Q: What are the two sequences?

A: The target is a bacterial DUF1330 domain-containing protein: MSAYLIVEFTVKDPETYRERYAPIAGQTAKQHAGEVIAGNREFLHGDGSLTSGALVRFTDRETALRWYNSPEFQQLIDVRGVAMDARFSLLDGLPMRADDVRQPV

The starting nanobody, numbered sequentially rather than by an antibody scheme, is: QVQLQESGGGLVQAGGSLRLSCAASGYDLSLGPSGWYRQAPGKEREFVAAISAGGSTKYADSVKGRFTISRDNAKNTVYLQMNSLKPEDTAVYYCAARDFWTFKFGYWGQGTQVTVSS

A model of the two together, with the target as the first chain:
């Protein structure tokens, strides 16, 4: 089943983010079939210290973790720390329940 | 270093056509949406057209049926075919690409001038 990465972040250094982090980090995620499927988060309640958010879909949990732990993504850890404050968390997608399956007409 | 470079602007008579190109380096346009905005003198920059990572397109009402956006992933280039040009299409046209993580257009070209004479 699909896995979903929640990325929450606040950009501290826009130039480092734009030039050294975002394009490279994005390419590493695409190389592992990551796809941003939601963003432009409106904060409704709670701790708002991380102002931006995106939802990234991966084929499965193993693929998402292989990306996250990959040398090409991990080598960005110092650049990421300069560019932004961030929290990454990973969720399993739920399987479609049998009673949720749309029947053929 | 991320760069978006527009080309293909110029002077054209009303009813004519132009094709704009935007070549990207340091950023893979297939990561997300890219598109075109324009700004006429004394006016705010306005949306023209966008193409998603999956190839879906959107257009401003003022250009629907006349302009077509497309992307060539192998060349890392987005195009705007502009047909049936009108004097009100006169503007500087900017290429923009969405930052993969924020869903905002985070990268902009320097612009190319399009002038449509009556």
């Amino acid at each position: 089943m699909s896995a979903y990465l929640i990325v929450e972040f606040t950009v501290k250094d826009p130039e480092t983010y734009r030039e050294r982090y975002a394009p490279i980090a994005g390419q590493t995620a695409k190389q592992h079939a990551g796809e941003v499927i939601a963003g432009n988060r409106e904060f409704l309640h709670g701790d708002g210290s991380l102002t931006s958010g995106a939802l990234v879909r991966f084929t499965d949990r193993e693929t998402a973790l292989r990306w996250y732990n990959s040398p090409e993504f991990q080598q960005l850890i110092d650049v990421r720390g300069v560019a932004m404050d961030a929290r990454f968390s990973l969720l399993d997608g739920l399987p479609m329940r049998a009673d949720d399956v749309r029947q053929p007409v | 270093q991320v760069q978006l470079q527009e080309s293909g602007g110029g002077l054209v008579q009303a009813g004519g056509s132009l094709r704009l190109s935007c070549a990207a380096s340091g950023y893979d346009l297939s990561l997300g949406p890219s598109g075109w905005y324009r700004q006429a003198p004394g006016k705010e920059r306005e949306f023209v057209a966008a193409i998603s990572a999956g190839g879906s397109t959107k257009y401003a009402d003022s250009v629907k049926g006349r302009f077509t956006i497309s992307r060539d992933n192998a060349k890392n280039t987005v195009y705007l075919q502009m047909n049936s040009l009108k004097p009100e299409d006169t503007a500087v046209y900017y290429c923009a690409a969405r930052d993969f993580w924020t869903f905002k257009f985070g990268y902009w070209g320097q612009g190319t001038q399009v002038t449509v004479s009556s």

Q: Where does it sit?

A: Mainly against a helical stretch of the target from Y17 to K30, and beside strand residues including F9 and V36. The binder's CDR1 lies along target P23, G26 and K30, while CDR3 covers much of the rest. All structures and binding outcomes here are computed, with no experiment behind them. Each mutant is compared with the parent, the best design so far.

Q: What does G54→R do in the binder's CDR2?

A: The mutant is predicted to bind more tightly and becomes the parent. Glycine makes no lasting contact, whereas arginine reaches target E35 and forms a salt bridge. That new charge pair is a plausible source of the gain.

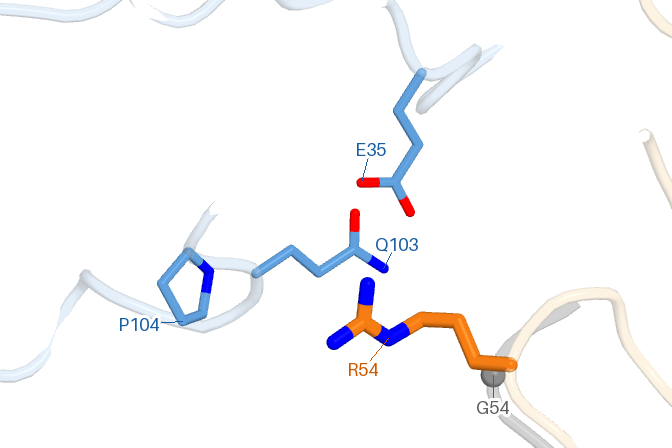
G54→R near target E35, Q103 and P104, with the old side chain gray, the new one orange and target residues blue. Dashes in these pictures mark polar contacts in a single prediction; only those that persist from model to model count as bonds in the text.

Q: What about P33→A + F105→Y, in CDR1 and CDR3?

A: Predicted binding is about the same, so the parent stays. Neither position holds a steady contact with the target before or after, which may be why losing the proline ring and adding a hydroxyl make little net difference.

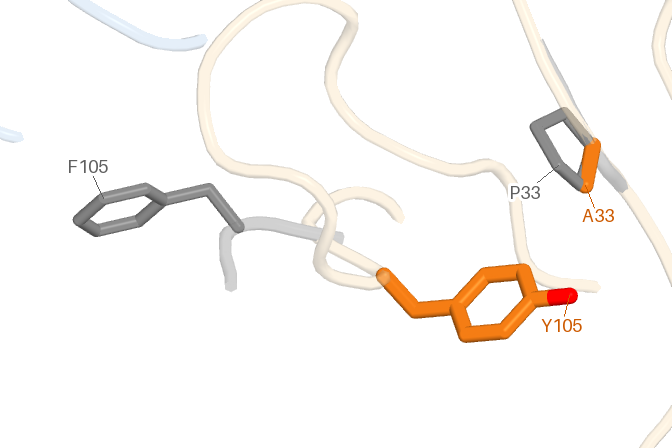
P33→A + F105→Y, with the old binder laid onto the new pose and no target residue close enough to draw.

Q: And Y107→L, at the end of CDR3?

A: Predicted affinity falls sharply. The parent's tyrosine rests against target R18 and hydrogen-bonds to its backbone, while the mutant cannot be placed reliably. Leucine has neither a flat ring nor a side-chain hydrogen-bond donor, and losing either could matter.

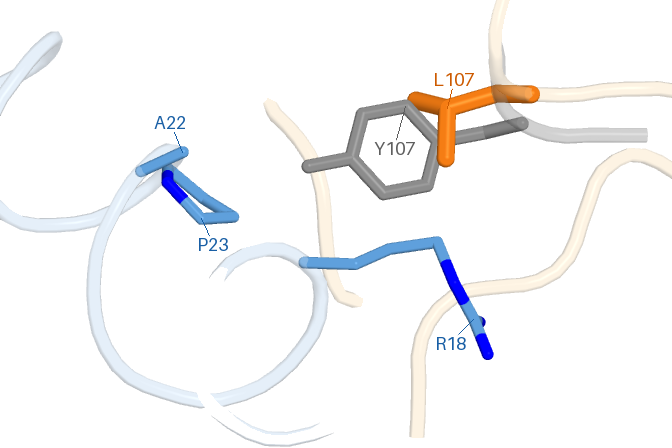
Y107→L beside target R18, A22 and P23.

Q: How does Y27→F + D99→V fare?

A: It is a far poorer predicted binder, with no dependable pose. In the parent, binder Y27 lies on target P23 and binder D99 hydrogen-bonds to target Y17. Phenylalanine keeps the ring, but valine cannot keep that bond, so D99→V is the likelier cause, though the pair cannot be separated.

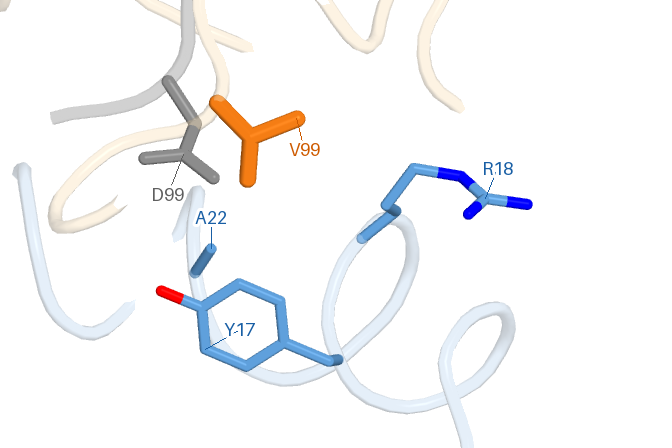
D99→V near target Y17, R18 and A22.

Q: What comes of S30→G + D99→S + F100→Y + F105→V?

A: This mutant scores far below the parent, and its placement is uncertain. It removes the serine that hydrogen-bonds to target K30 and shortens the partner of target Y17. It also adds a hydroxyl to the ring lying against target G26, A29 and V36, a largely nonpolar patch. Any of these could hurt, although both mutants lacking D99 fare badly.

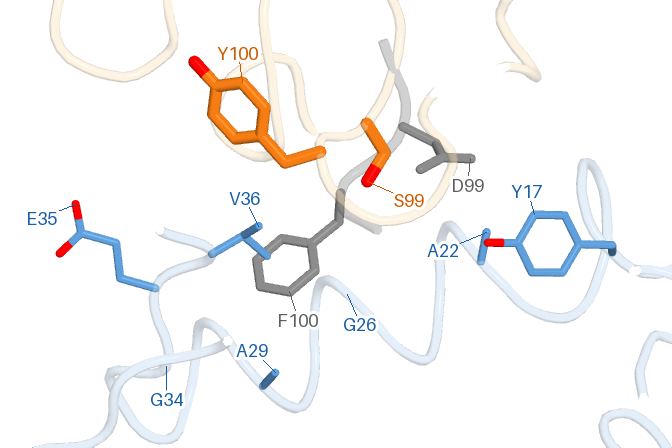
F100→Y and D99→S among target Y17, A22, G26, A29, G34, E35 and V36.

Q: And Y27→M + R54→Y + F105→L + G106→F?

A: Predicted binding is weaker, and no trustworthy pose emerges. Tyrosine cannot reproduce the salt bridge to target E35, and methionine replaces the ring on target P23. Binder 106, which only grazes target R18 as glycine, becomes bulky, while 105 has no steady contact to lose. No single mutation can be blamed.

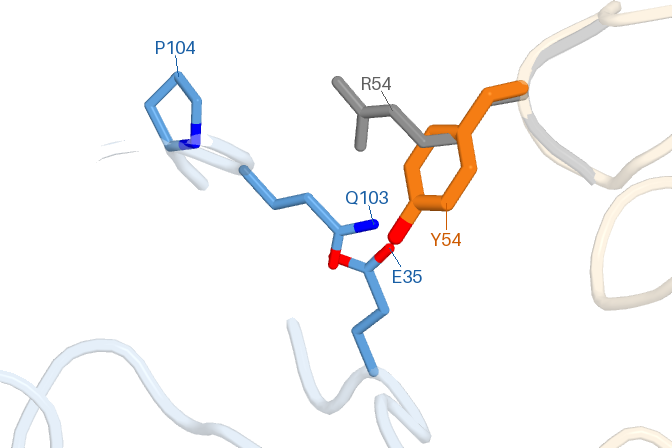
R54→Y near target E35, Q103 and P104, with the mutant laid onto the parent's pose.

Q: What happens with L31→I + R98→K + F103→Q + G106→L?

A: Predicted affinity rises, and all four carry forward in the new parent. In CDR1, I31 keeps leucine's contacts with target G26 and K30 and adds Q27. In CDR3, binder Q103 settles against target V36, whereas the parent's phenylalanine only brushes N40. L106 lies against target Y17 and R18, supplying nonpolar surface that glycine lacks. Binder 98 stays clear of the target. Fuller packing probably helps, but the credit belongs to the set.

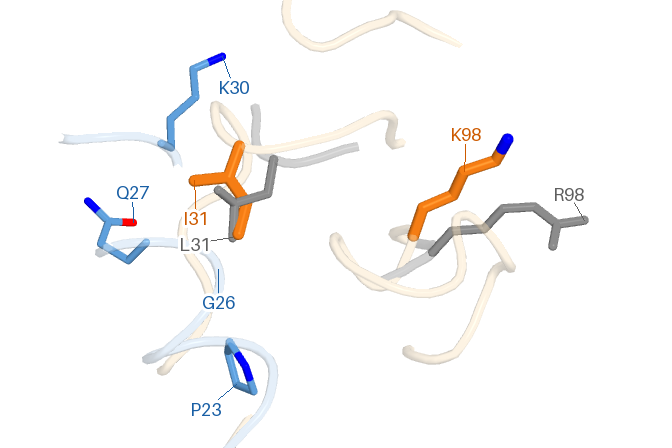
L31→I and R98→K, with target P23, G26, Q27 and K30.

Q: What about W101→L + Q103→I, both in CDR3?

A: The mutant is predicted to bind more weakly. The parent's tryptophan hydrogen-bonds to the backbone of target A22 and fits against A22, A25, G26, A29 and W67. Leucine instead touches V7, F9 and A54. Binder 103 moves from target V36 to G39 and N40, and binder T102 picks up target Y17. The loop seems to rearrange without making up for its lost grip on the helix.

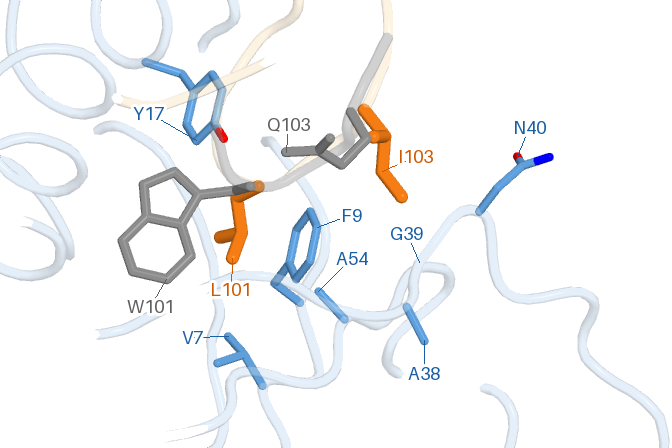
W101→L + Q103→I among target V7, F9, Y17, A38, G39, N40 and A54.

Q: How does I31→D + L106→D turn out?

A: Predicted binding is much weaker. Binder D31 still touches target K30, with a backbone hydrogen bond, but gives up G26 and Q27. Binder D106 leaves target Y17 and scarcely reaches R18. Binder D28 also loses a hydrogen bond to target Q27, though F100 gains contact with K30. Acids might look suited to neighboring lysine and arginine, yet the lost packing apparently counts for more.

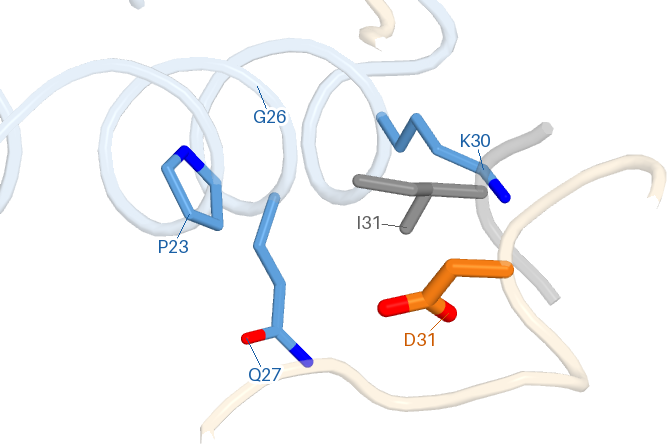
I31→D beside target P23, G26, Q27 and K30.

Q: And F100→L + W101→I + T102→I + L106→Y?

A: It scores far below the parent and has no reliable pose. Two aromatic rings that cover the target helix give way to smaller aliphatic groups, and the tryptophan's hydrogen-bond donor goes too. The residues against target F9 and against Y17 and R18 also change. Staying hydrophobic is evidently not enough, though the individual costs are unknown.

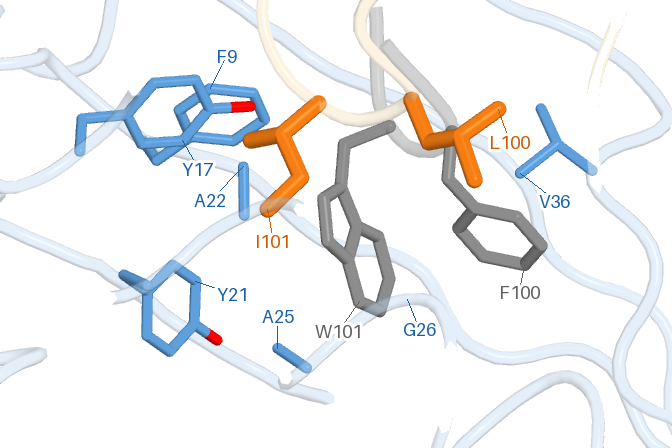
W101→I and F100→L near target F9, Y17, Y21, A22, A25, G26 and V36, with the mutant laid onto the parent's pose.

Q: What does D28→N + I31→L + W101→V + L106→A do?

A: Predicted affinity drops steeply, and the binder's position is again unresolved. Asparagine could in principle keep the hydrogen bond to target Q27, and leucine at 31 restores the starting residue. Shrinking 101 and 106 looks more damaging, since both cover target surface in the parent, but that is an inference.

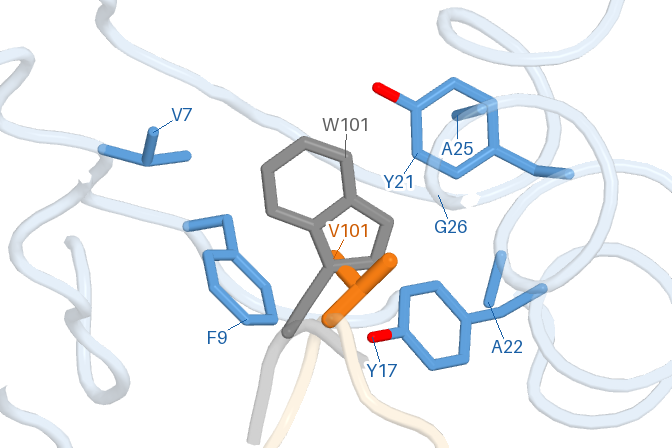
W101→V near target V7, F9, Y17, Y21, A22, A25 and G26, with the mutant laid onto the parent's pose.

Q: What about R54→T alone?

A: It scores about level with the parent, which is retained. Threonine loses the salt bridge to target E35 and makes no steady contact. However, the arginine also sits near target R57, so attraction and repulsion may partly cancel. The salt bridge looks dispensable in this parent, and may not fully explain the earlier gain over glycine.

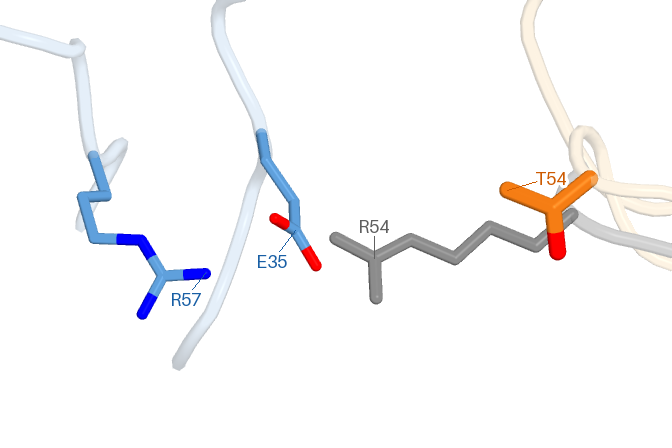
R54→T with target E35 and R57.

Q: And W101→A alone?

A: The mutant is predicted to bind far more weakly. Alanine touches only target F9, losing the hydrogen bond to A22 and the broad contact with the helix and W67. A new contact between binder T102 and target Y17 does not compensate. This isolates the tryptophan's importance: small helix residues such as alanine and glycine probably leave room that its large, flat ring fills.

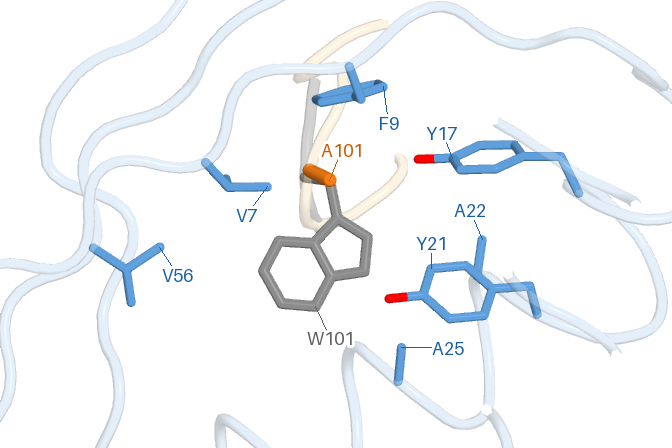
W101→A among target V7, F9, Y17, Y21, A22, A25 and V56.

Q: How does K104→R + L106→D fare in CDR3?

A: It is a poorer predicted binder. Position 104 just skims target N40 with either basic residue. Aspartate at 106 again gives up the contact with target Y17 and forms no salt bridge to R18, making it the likelier source of the loss.

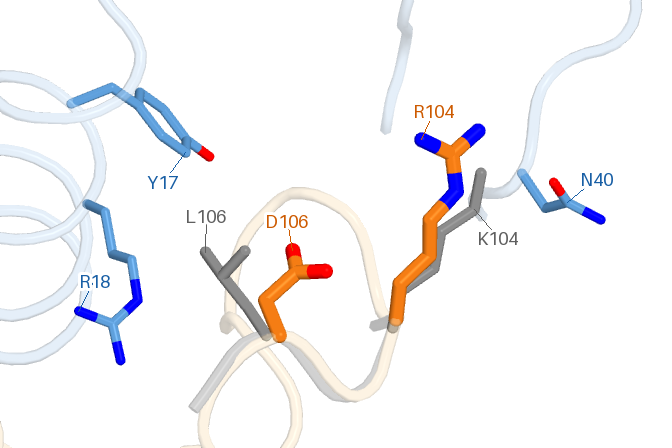
K104→R + L106→D near target Y17, R18 and N40.

Q: What about the binder's G26→N + Y107→W?

A: Predicted affinity is essentially unchanged, and neither is kept. Binder 26 hardly meets target P23 in either form. W107 preserves the contact and backbone hydrogen bond with target R18, and extends to A22 and P23. Binder F100 gains target G34, but W101 loses its hydrogen bond to A22, so the changes may offset. Unlike leucine, another aromatic donor seems acceptable at 107.

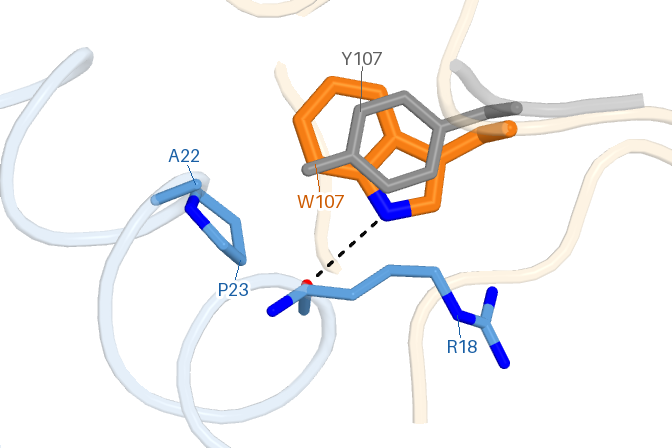
Y107→W beside target R18, A22 and P23.

Q: What does I31→D do by itself?

A: Predicted binding is weaker. This time aspartate forms a salt bridge with target K30 as well as the backbone hydrogen bond, and binder Y107 gains target P23. Yet contact with target G26 and Q27 disappears, as does binder D28's hydrogen bond to Q27. An exposed charge pair seems a poor trade for isoleucine's fit. The larger fall alongside L106→D suggests that both aspartates carry a cost.

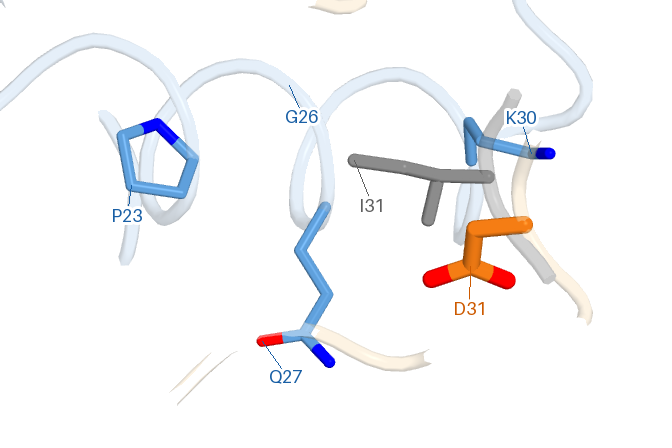
I31→D next to target P23, G26, Q27 and K30.

Q: And Y27→I + P33→A, both in CDR1?

A: The mutant is predicted to bind more tightly and becomes the parent. Isoleucine lies on target P23 just as tyrosine does, and position 33 still has no steady contact. The contacts do not explain the gain, and neither mutation appears alone, but position 27 evidently need not be aromatic.

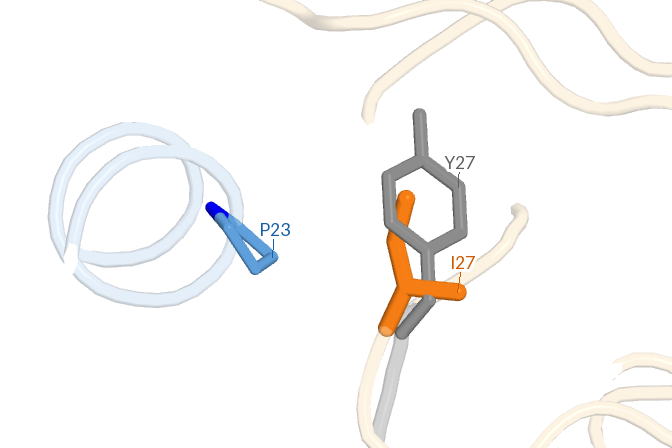
Y27→I against target P23.

Q: Which design is best overall?

A: That one, carrying Y27→I + L31→I + P33→A + G54→R + R98→K + F103→Q + G106→L. It is a far better predicted binder than the start, although its modelled interface is only moderately confident.

Its sequence is: QVQLQESGGGLVQAGGSLRLSCAASGIDLSIGASGWYRQAPGKEREFVAAISARGSTKYADSVKGRFTISRDNAKNTVYLQMNSLKPEDTAVYYCAAKDFWTQKFLYWGQGTQVTVSS

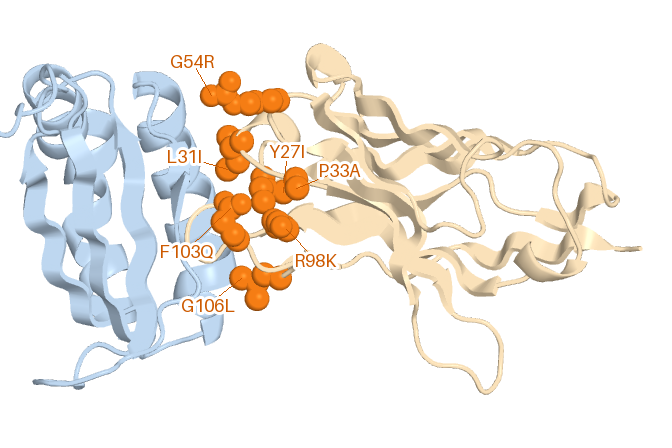
The final complex, with the target pale blue, the binder pale orange and side chains that differ from the start as orange spheres.

Q: What does this target want from a binder?

A: The predictions favor close coverage of its helix, anchored by CDR3. The clearest cases are tryptophan at binder 101, against target A22, A25, G26 and W67, and an aromatic hydrogen-bond donor at 107, facing target R18. They also favor keeping D99 for target Y17 and F100 for A29 and V36, though those two change only in combinations.

Around that core, the favored binder has medium-sized nonpolar side chains: I31 against target G26 and K30, L106 against Y17 and R18, and I27 on P23. Binder D28 supplies a hydrogen bond to target Q27, while binder T102 and Q103 rest on F9 and V36. At 54, arginine is preferred to glycine, but threonine does about as well in a later parent.

The predictions argue against shrinking W101, putting leucine at 107, or swapping the nonpolar residues at 31 and 106 for acids merely because a positive charge lies nearby.